An antibody aimed at this face of the phytocyanin domain of Arabidopsis thaliana early nodulin-like protein 16 meets two kinds of chemistry at once. Long, charged arginines lie among aromatic and aliphatic side chains, across both strands and loops. The problem is to cover the greasy patches without leaving a charge cut off from water and unpaired.

Target sequence: KRWTVGDNKFWNPNINYTIWAQDKHFYLDDWLYFVYERNQYNVIEVNETNYISCNPNNPIANWSRGAGRDLVHLNVTRHYYLISGNGGGCYGGMKLAVLVEK

Starting antibody Fv: VH: EVQLVESGGGLVKPGGSLRLSCAASGFTFSNYTMHWVRQTPEKRLEWVATIMGLVSIKYFPDSVKGRFTISRDNAKNSLYLQMNSLRAEDTAVYYCAREDFGTTDEWTDALDVWGQGTTVTVSS VL: DIVMTQTPLSLSVTPGQPASISCKSSQRLLEGDGFTYLNWYLQKPGQSPQLLIYYASNRASGVPDRFSGSGSGTDFTLKISRVEAEDVGVYYCMQGYAYPYTFGGGTKVEIK

Computed backbone of the complex, before any changes:
């Protein structure tokens, strides 16, 4: 299944992605789809500490391809922590935590 | 029953302006990214504008940037293309098209629904 | 801009025979996500374009299985295993990988 993060609000500041995610179940081999204005934001995967602090340094992965439409493959049953590491986005609420179930 | 119907085409002199409309029905219009694509007399297809759903993110190729404006009225299920400073090279059939963003288990990220088109002719 | 080059410009095919159309892009259309953003459209005479193939090889809803797409990277092929009269029209490839989105020049398929 592919989940458009934020639905028709997409990946933008001032959206609560914890609320967006709370009524959903994410399973192995699902996809997260991030849509945003190219070059303004990005999609990086970080550890929990850096998710809480909005620290973009030493990310687990950079999922950004530069077109403003990024797909994150949920291929491991664990927590994924995704933020925008540029544009001040994470401080503006551009952060998402999901737990992948088997 | 998904439908897109374009209107507003016609004959216009170079430098003139024209506004195209696209009426959508049979789907939740505000959830979809919408596009304008034109087909020249030589039958070439050219993308000319994109507008994304509820957040009005817009893209244009350099050939029309600054001259064309795209907009939508989600309450009226309508897409618009405002064309200013028209040139002979803008002569084409203009289509509105829907991008399938995939709210289901299947998605294409392609232009899955096209209207019938409206003809714009720019000549002196 | 990504240039999409289609060959041949036209095909004249005996009904029931196969047809093959090539589309080449000036850049790779594959991203690290594993998706190839290459689409095929058919414009039948007097109609608007309709989607046939997305992600290079997946048939759109309602498209007969005689249509198949293949390829990755820069080289893509659309095959029609047995051409029927209703398959007449102009076929276009399109890249949805990067703005500006661009189309191939088209391939006209006719019945002889």

The structures and outcomes here are all predictions, with no binding measurements behind them. A script chose the mutations, and each mutant was compared with the reference, the best design up to that point. Antibody residues are marked HC (heavy chain) or LC (light chain), and unmarked residues belong to the target. Numbering is sequential along each chain.

## Mutant 1: HC Trp107Pro

HC Trp107, in CDR-H3, lay against the target's Lys1 and Arg2. Replacing it with proline was predicted to be deleterious. The complex could not be modelled reliably, but proline probably gave up a broad contact surface while constraining the loop.

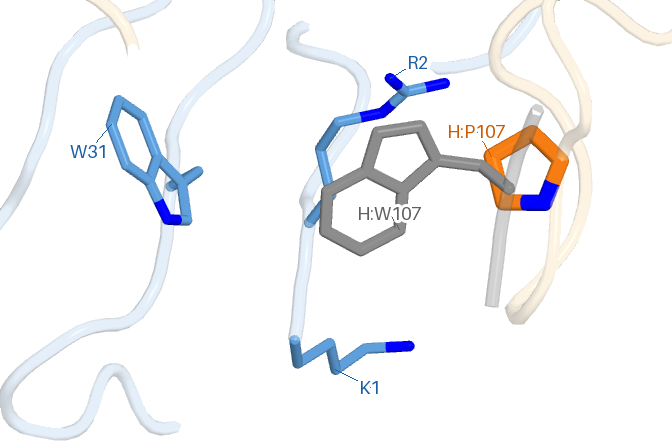
HC Trp107Pro near Lys1, Arg2 and Trp31, with the old side chain gray, the new one orange and target residues blue. These views use one predicted model apiece and draw its polar contacts as dashes; the description keeps to bonds found in a majority of the models.

## Mutant 2: HC Leu54Ser

In CDR-H2, HC Leu54 rested on the loop residues Asn8 and Lys9. The prediction for serine was deleterious, and the binding geometry was uncertain. Serine may be too short and polar to cover that surface.

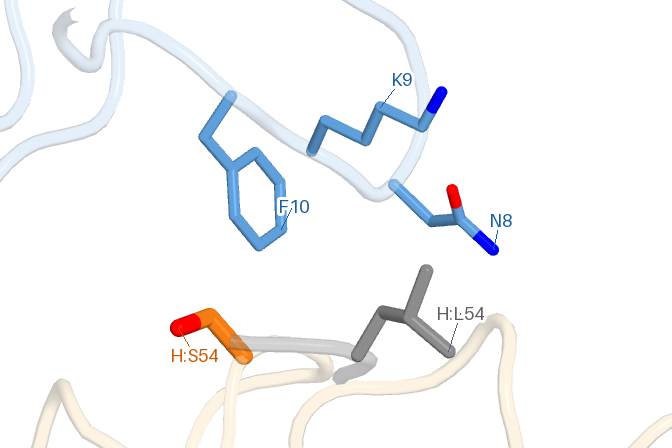
HC Leu54Ser with target Asn8, Lys9 and Phe10.

## Mutant 3: HC Leu54Thr

Threonine, branched and hydroxyl-bearing, next replaced the same leucine beside Asn8 and Lys9. It too was predicted to be deleterious, with no dependable pose. Its extra methyl apparently could not stand in for leucine's longer hydrocarbon.

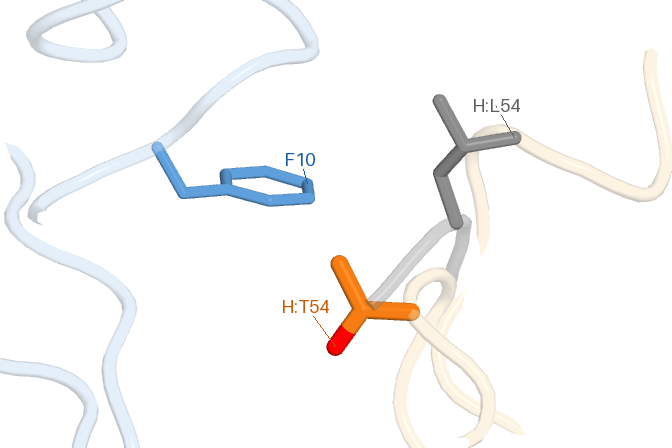
HC Leu54Thr near target Phe10, with the old binder overlaid on the new pose.

## Mutant 4: HC Leu54Asn/Gly102Gln

Asparagine took over the leucine's place at Asn8 and Lys9, while glutamine replaced CDR-H3's HC Gly102, which grazed Arg2. The pair was predicted to be deleterious and gave no trustworthy structure. Neither mutation can be blamed alone, though the result fitted a preference for a nonpolar residue at HC 54.

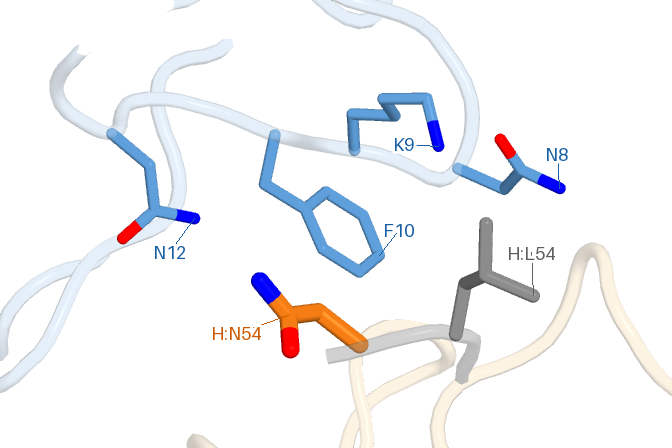
HC Leu54Asn with target Asn8, Lys9, Phe10 and Asn12.

## Mutant 5: HC Phe101Leu

HC Phe101, in CDR-H3, hydrogen-bonded to Arg2 through its backbone. Leucine was predicted to be beneficial, and this mutant became the reference.

The backbone now bonded to Thr4, and the leucine touched Phe10, as did HC Met52 and HC Val55. Light-chain contacts from LC Asp33 to Leu71 and LC Tyr37 to Arg65 fell away. A smaller, still hydrophobic side chain may have let the loop settle more comfortably.

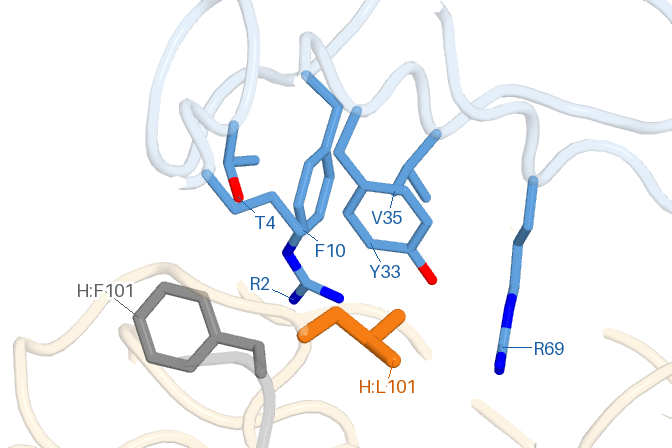
HC Phe101Leu among target Arg2, Thr4, Phe10, Tyr33, Val35 and Arg69.

## Mutant 6: HC Val55Tyr

Tyrosine replaced HC Val55, a CDR-H2 residue lying against Lys9 and Phe10. The predicted effect was strongly deleterious. No pose was reliable enough to interpret, although the large ring may have crowded the target loop.

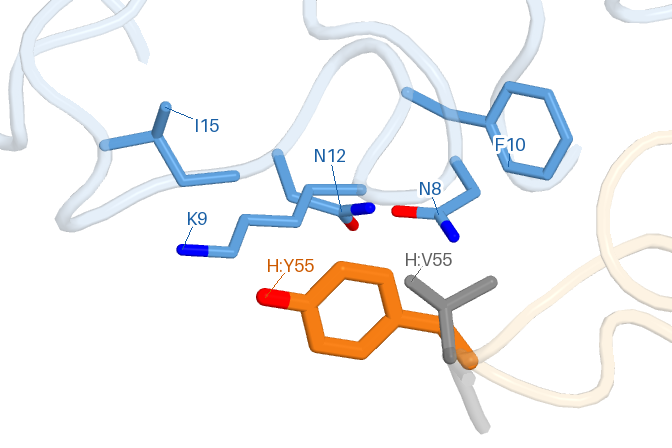
HC Val55Tyr with target Asn8, Lys9, Phe10, Asn12 and Ile15.

## Mutant 7: HC Met52Pro/LC Glu31Leu

HC Met52 in CDR-H2 covered Phe10 and Val35, while LC Glu31 in CDR-L1 touched Leu71 and formed a salt bridge with Arg65. Changing both was predicted to be strongly deleterious, and the docking became uncertain. Proline could have distorted CDR-H2, but this mutant did not separate the two effects.

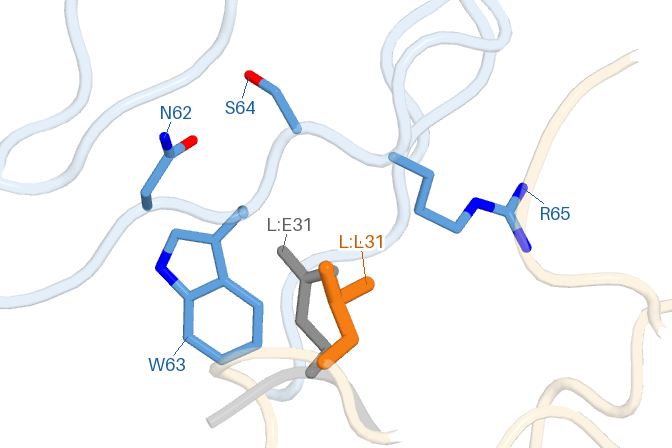
LC Glu31Leu near target Asn62, Trp63, Ser64 and Arg65, with the old binder overlaid on the new pose.

## Mutant 8: HC Leu101Met

HC Leu101 contacted Phe10 and made a backbone hydrogen bond to Thr4. Methionine was predicted to be deleterious. It kept Phe10 but lost the bond, and despite gains around Asn8 and Lys9, HC Met52 left Val35 and HC Val55 left Lys9 and Phe10. The flexible, unbranched chain perhaps positioned the loop less well.

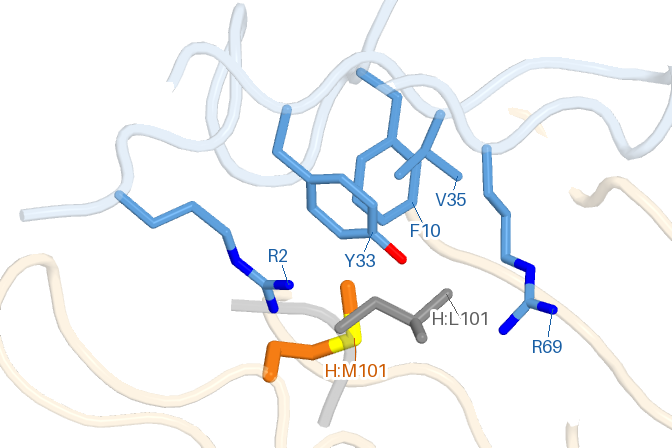
HC Leu101Met among target Arg2, Phe10, Tyr33, Val35 and Arg69.

## Mutant 9: HC Val55Ile/LC Ala98Asp

HC Val55 sat on Lys9 and Phe10, whereas LC Ala98, in CDR-L3, only brushed Ala67. Together, the mutations were predicted to be strongly beneficial, and both entered the reference.

Isoleucine kept valine's partners, and aspartate formed a salt bridge with Arg38. Arg69 also gained a bond to the LC Tyr97 backbone and contact with LC Tyr101. Charge pairing and fuller packing are both plausible causes, and neither mutation was tested alone.

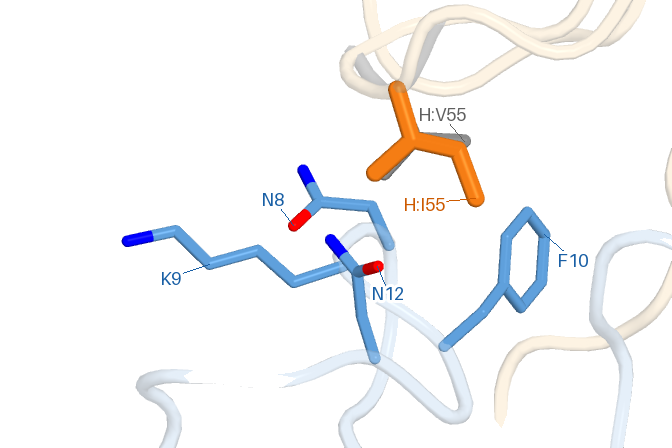
HC Val55Ile with target Asn8, Lys9, Phe10 and Asn12.

## Mutant 10: LC Gly34Asp

LC Gly34, in CDR-L1, had no consistent contact with the target. Aspartate there was predicted to be beneficial and was carried forward. It only skimmed Trp31, so direct contacts did not explain the gain. An effect on loop shape is one possibility.

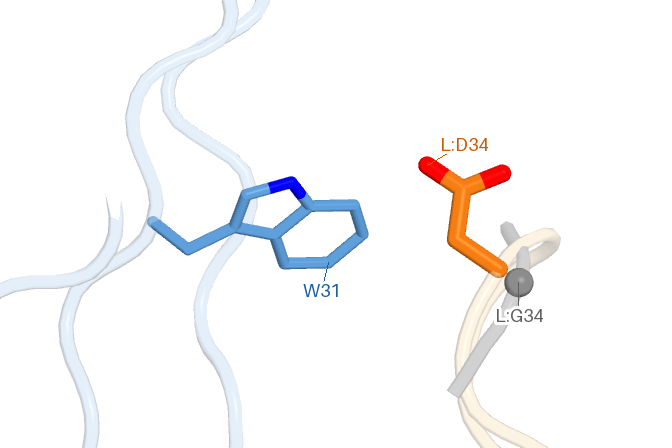
LC Gly34Asp beside target Trp31.

## Mutant 11: HC Leu101Phe

In the updated reference, HC Leu101 leaned on Arg69. Restoring phenylalanine was predicted to be strongly deleterious. The ring reached Phe10 and Tyr33, and its backbone bonded to Arg2, but HC Gly102 lost its bond to Thr4, HC Thr103 left Asn8 and HC Ile55 left Phe10. The ring seemed to win its contacts at its neighbours' expense.

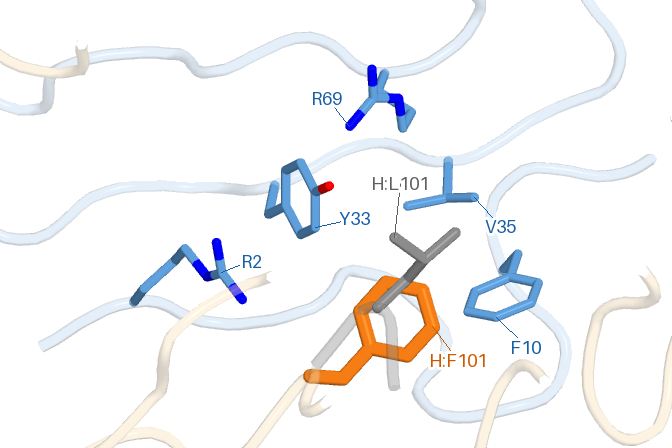
HC Leu101Phe among target Arg2, Phe10, Tyr33, Val35 and Arg69.

## Mutant 12: LC Tyr97Glu

LC Tyr97, in CDR-L3, lay along Arg65, and its backbone bonded to both Arg65 and Arg69. Glutamate was predicted to be deleterious. It made a salt bridge with Arg65, but the backbone bonds disappeared, as did LC Glu31's own bridge. The new acid probably just displaced an existing partner.

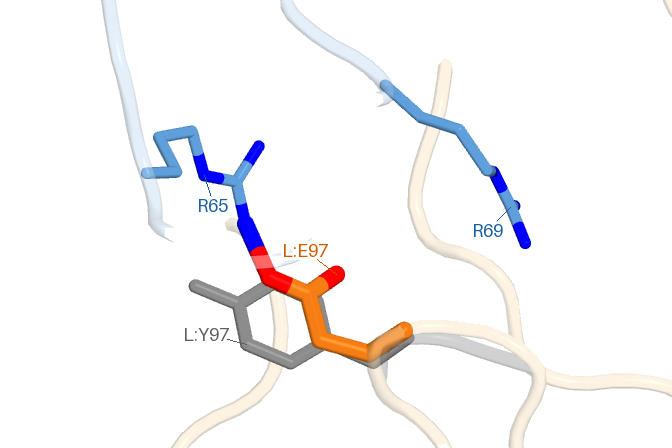
LC Tyr97Glu with target Arg65 and Arg69.

## Mutant 13: LC Tyr97Asp

A shorter acid then replaced the same tyrosine at Arg65 and Arg69. The prediction was neutral, so the reference stood. Aspartate paired with Arg65 while preserving the backbone bond to Arg69 and LC Glu31's salt bridge, which may explain why it fared better than glutamate.

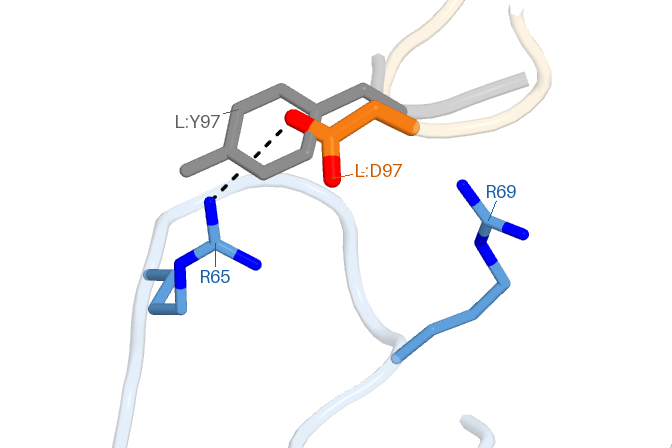
LC Tyr97Asp with target Arg65 and Arg69.

## Mutant 14: LC Phe35Val

From CDR-L1, LC Phe35 spanned the strand residues Arg2, Trp31 and Leu71. Shrinking it to valine was predicted to be deleterious. Of those partners only Leu71 remained, suggesting that this patch needs the reach of a ring.

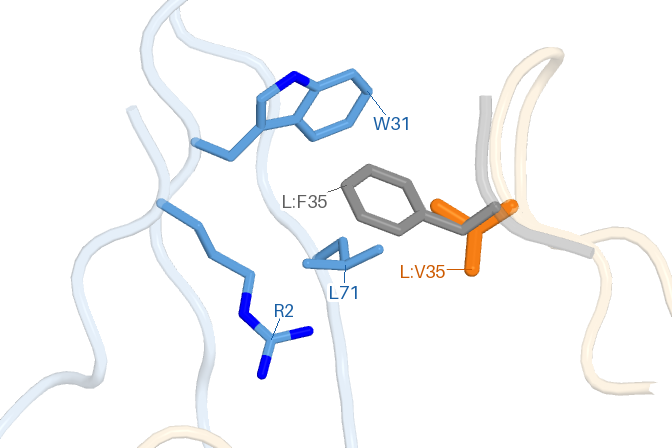
LC Phe35Val with target Arg2, Trp31 and Leu71.

## Mutant 15: LC Glu31Tyr

LC Glu31 paired with Arg65, touched Leu71 and bonded to its backbone, but also sat near the like charge of Asp70. Tyrosine was predicted to be strongly deleterious.

Locally it looked well placed, contacting Arg65, Asp70 and Leu71 and bonding to the Trp63 and Leu71 backbones. However, heavy-chain contacts rearranged, with losses at Thr4, Phe10 and Glu37. The bulky ring may have shifted the whole antibody.

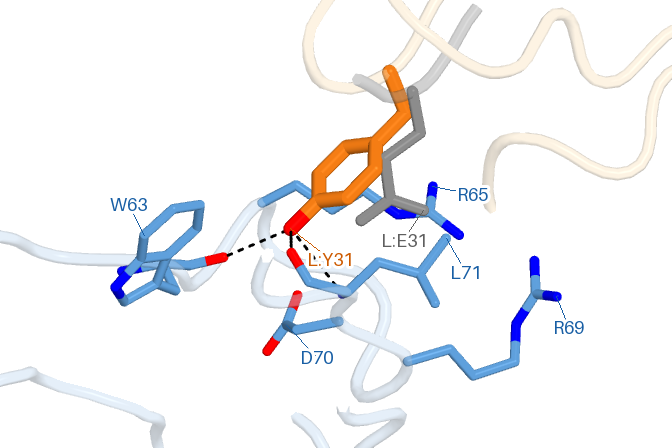
LC Glu31Tyr among target Trp63, Arg65, Arg69, Asp70 and Leu71.

## Mutant 16: LC Glu31Leu

Leucine, this time alone, replaced the glutamate beside Arg65, Asp70 and Leu71. It was predicted to be neutral and was not kept. Packing against Arg65 and Leu71 survived, and relief from Asp70's repulsion may have offset the lost polar bonds. This pointed to the proline as mutant 7's problem, although the reference had since changed.

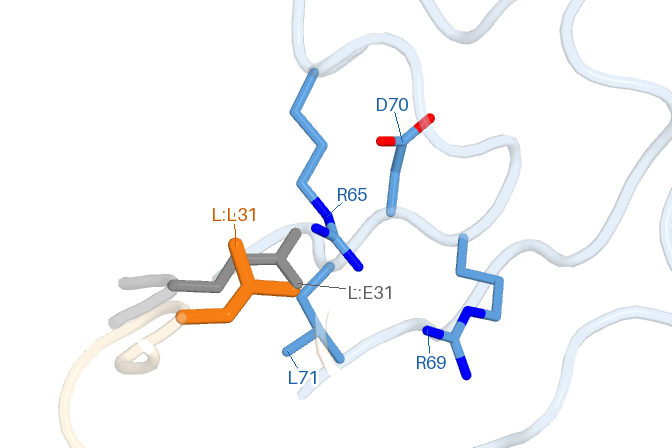
LC Glu31Leu among target Arg65, Arg69, Asp70 and Leu71.

## Mutant 17: LC Asp34Val/Tyr37Trp

Both CDR-L1 residues made only glancing contacts, LC Asp34 with Trp31 and LC Tyr37 with Tyr33, Arg65 and Leu71. The double mutation was predicted to be neutral, leaving the reference unchanged. Valine met Trp31 and tryptophan met Tyr33 and Arg69, but LC Tyr101 released Arg69 and HC Ile55 left Phe10. Gains and losses apparently cancelled.

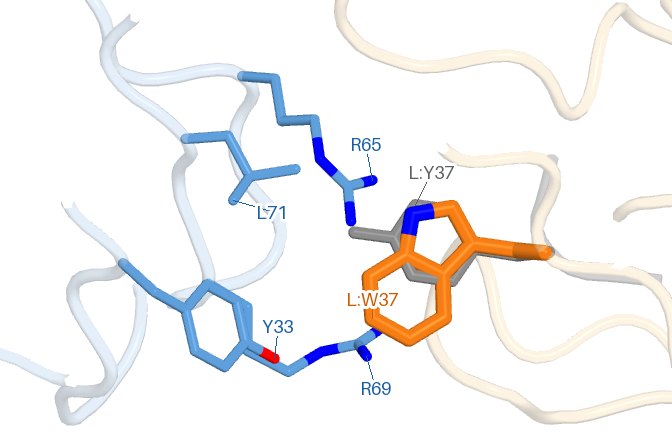
LC Tyr37Trp among target Tyr33, Arg65, Arg69 and Leu71.

## Mutant 18: HC Tyr59Trp

HC Tyr59, in CDR-H2, lay against Arg38 and hydrogen-bonded to its backbone. For tryptophan, the prediction was strongly deleterious. It hardly engaged Arg38, and HC Ile57 lost Tyr36 and Glu37. The larger ring, lacking tyrosine's hydroxyl, probably fitted this loop poorly.

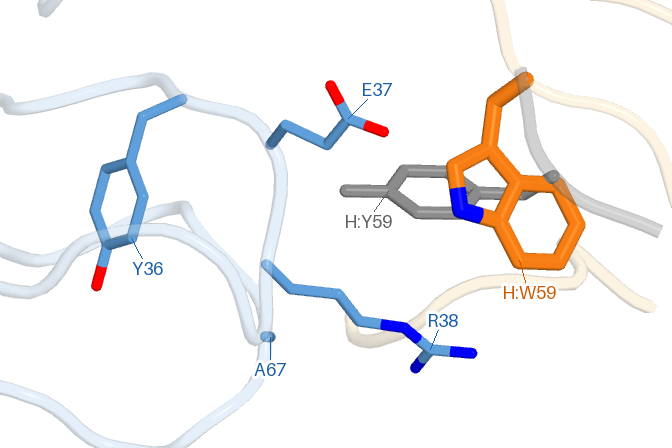
HC Tyr59Trp with target Tyr36, Glu37, Arg38 and Ala67.

## Mutant 19: HC Asp109Val

HC Asp109, in CDR-H3, formed a salt bridge with Arg2. Valine was predicted to be neutral and was not adopted. It merely grazed Arg69, but HC Glu99 gained a salt bridge to that arginine and HC Tyr59 a hydrogen bond to Glu37, which may have compensated.

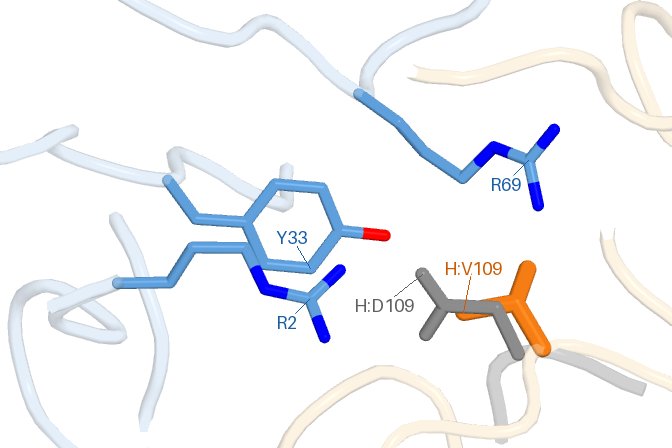
HC Asp109Val with target Arg2, Tyr33 and Arg69.

## What the predictions favor

The best design was mutant 10, carrying HC Val55Ile/Phe101Leu and LC Gly34Asp/Ala98Asp. Relative to the start, this combination was predicted to be strongly beneficial, and its interface was modelled with confidence.

Final antibody Fv: VH: EVQLVESGGGLVKPGGSLRLSCAASGFTFSNYTMHWVRQTPEKRLEWVATIMGLISIKYFPDSVKGRFTISRDNAKNSLYLQMNSLRAEDTAVYYCAREDLGTTDEWTDALDVWGQGTTVTVSS VL: DIVMTQTPLSLSVTPGQPASISCKSSQRLLEGDDFTYLNWYLQKPGQSPQLLIYYASNRASGVPDRFSGSGSGTDFTLKISRVEAEDVGVYYCMQGYDYPYTFGGGTKVEIK

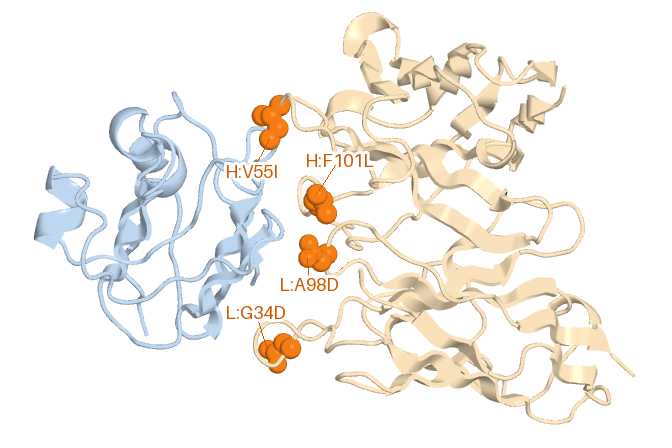
The final complex, with the target pale blue, the binder pale orange and side chains that differ from the start as orange spheres.

Around the target loop from Asn8 to Asn12, the predictions favor medium-sized aliphatic side chains: leucine at HC 54 and isoleucine at HC 55, though the latter was only tested in a pair. They also favor leucine over phenylalanine or methionine at HC 101, where it lay on Arg69 while the adjacent backbone bonded to Thr4. Aromatics suit two other places, with phenylalanine at LC 35 spanning Arg2, Trp31 and Leu71, and tyrosine at HC 59 holding Arg38.

For the arginines, the favored design combined acids with hydrogen bonds. LC Asp98 paired with Arg38, while LC Tyr101 and the CDR-L3 backbone held Arg69. The salt bridges from LC Glu31 and HC Asp109 could each give way to an aliphatic residue at no clear predicted cost, and a second acid for Arg65 brought no gain. Aspartate was preferred to glycine at LC 34, for reasons that remained unclear.

The predictions argue against small polar residues at HC 54, a small side chain at LC 35, and proline at HC 107 and probably HC 52. They weigh heavily against bulkier aromatics at HC 55, HC 59, HC 101 and LC 31, where even a ring that made new contacts of its own came with losses elsewhere in the interface.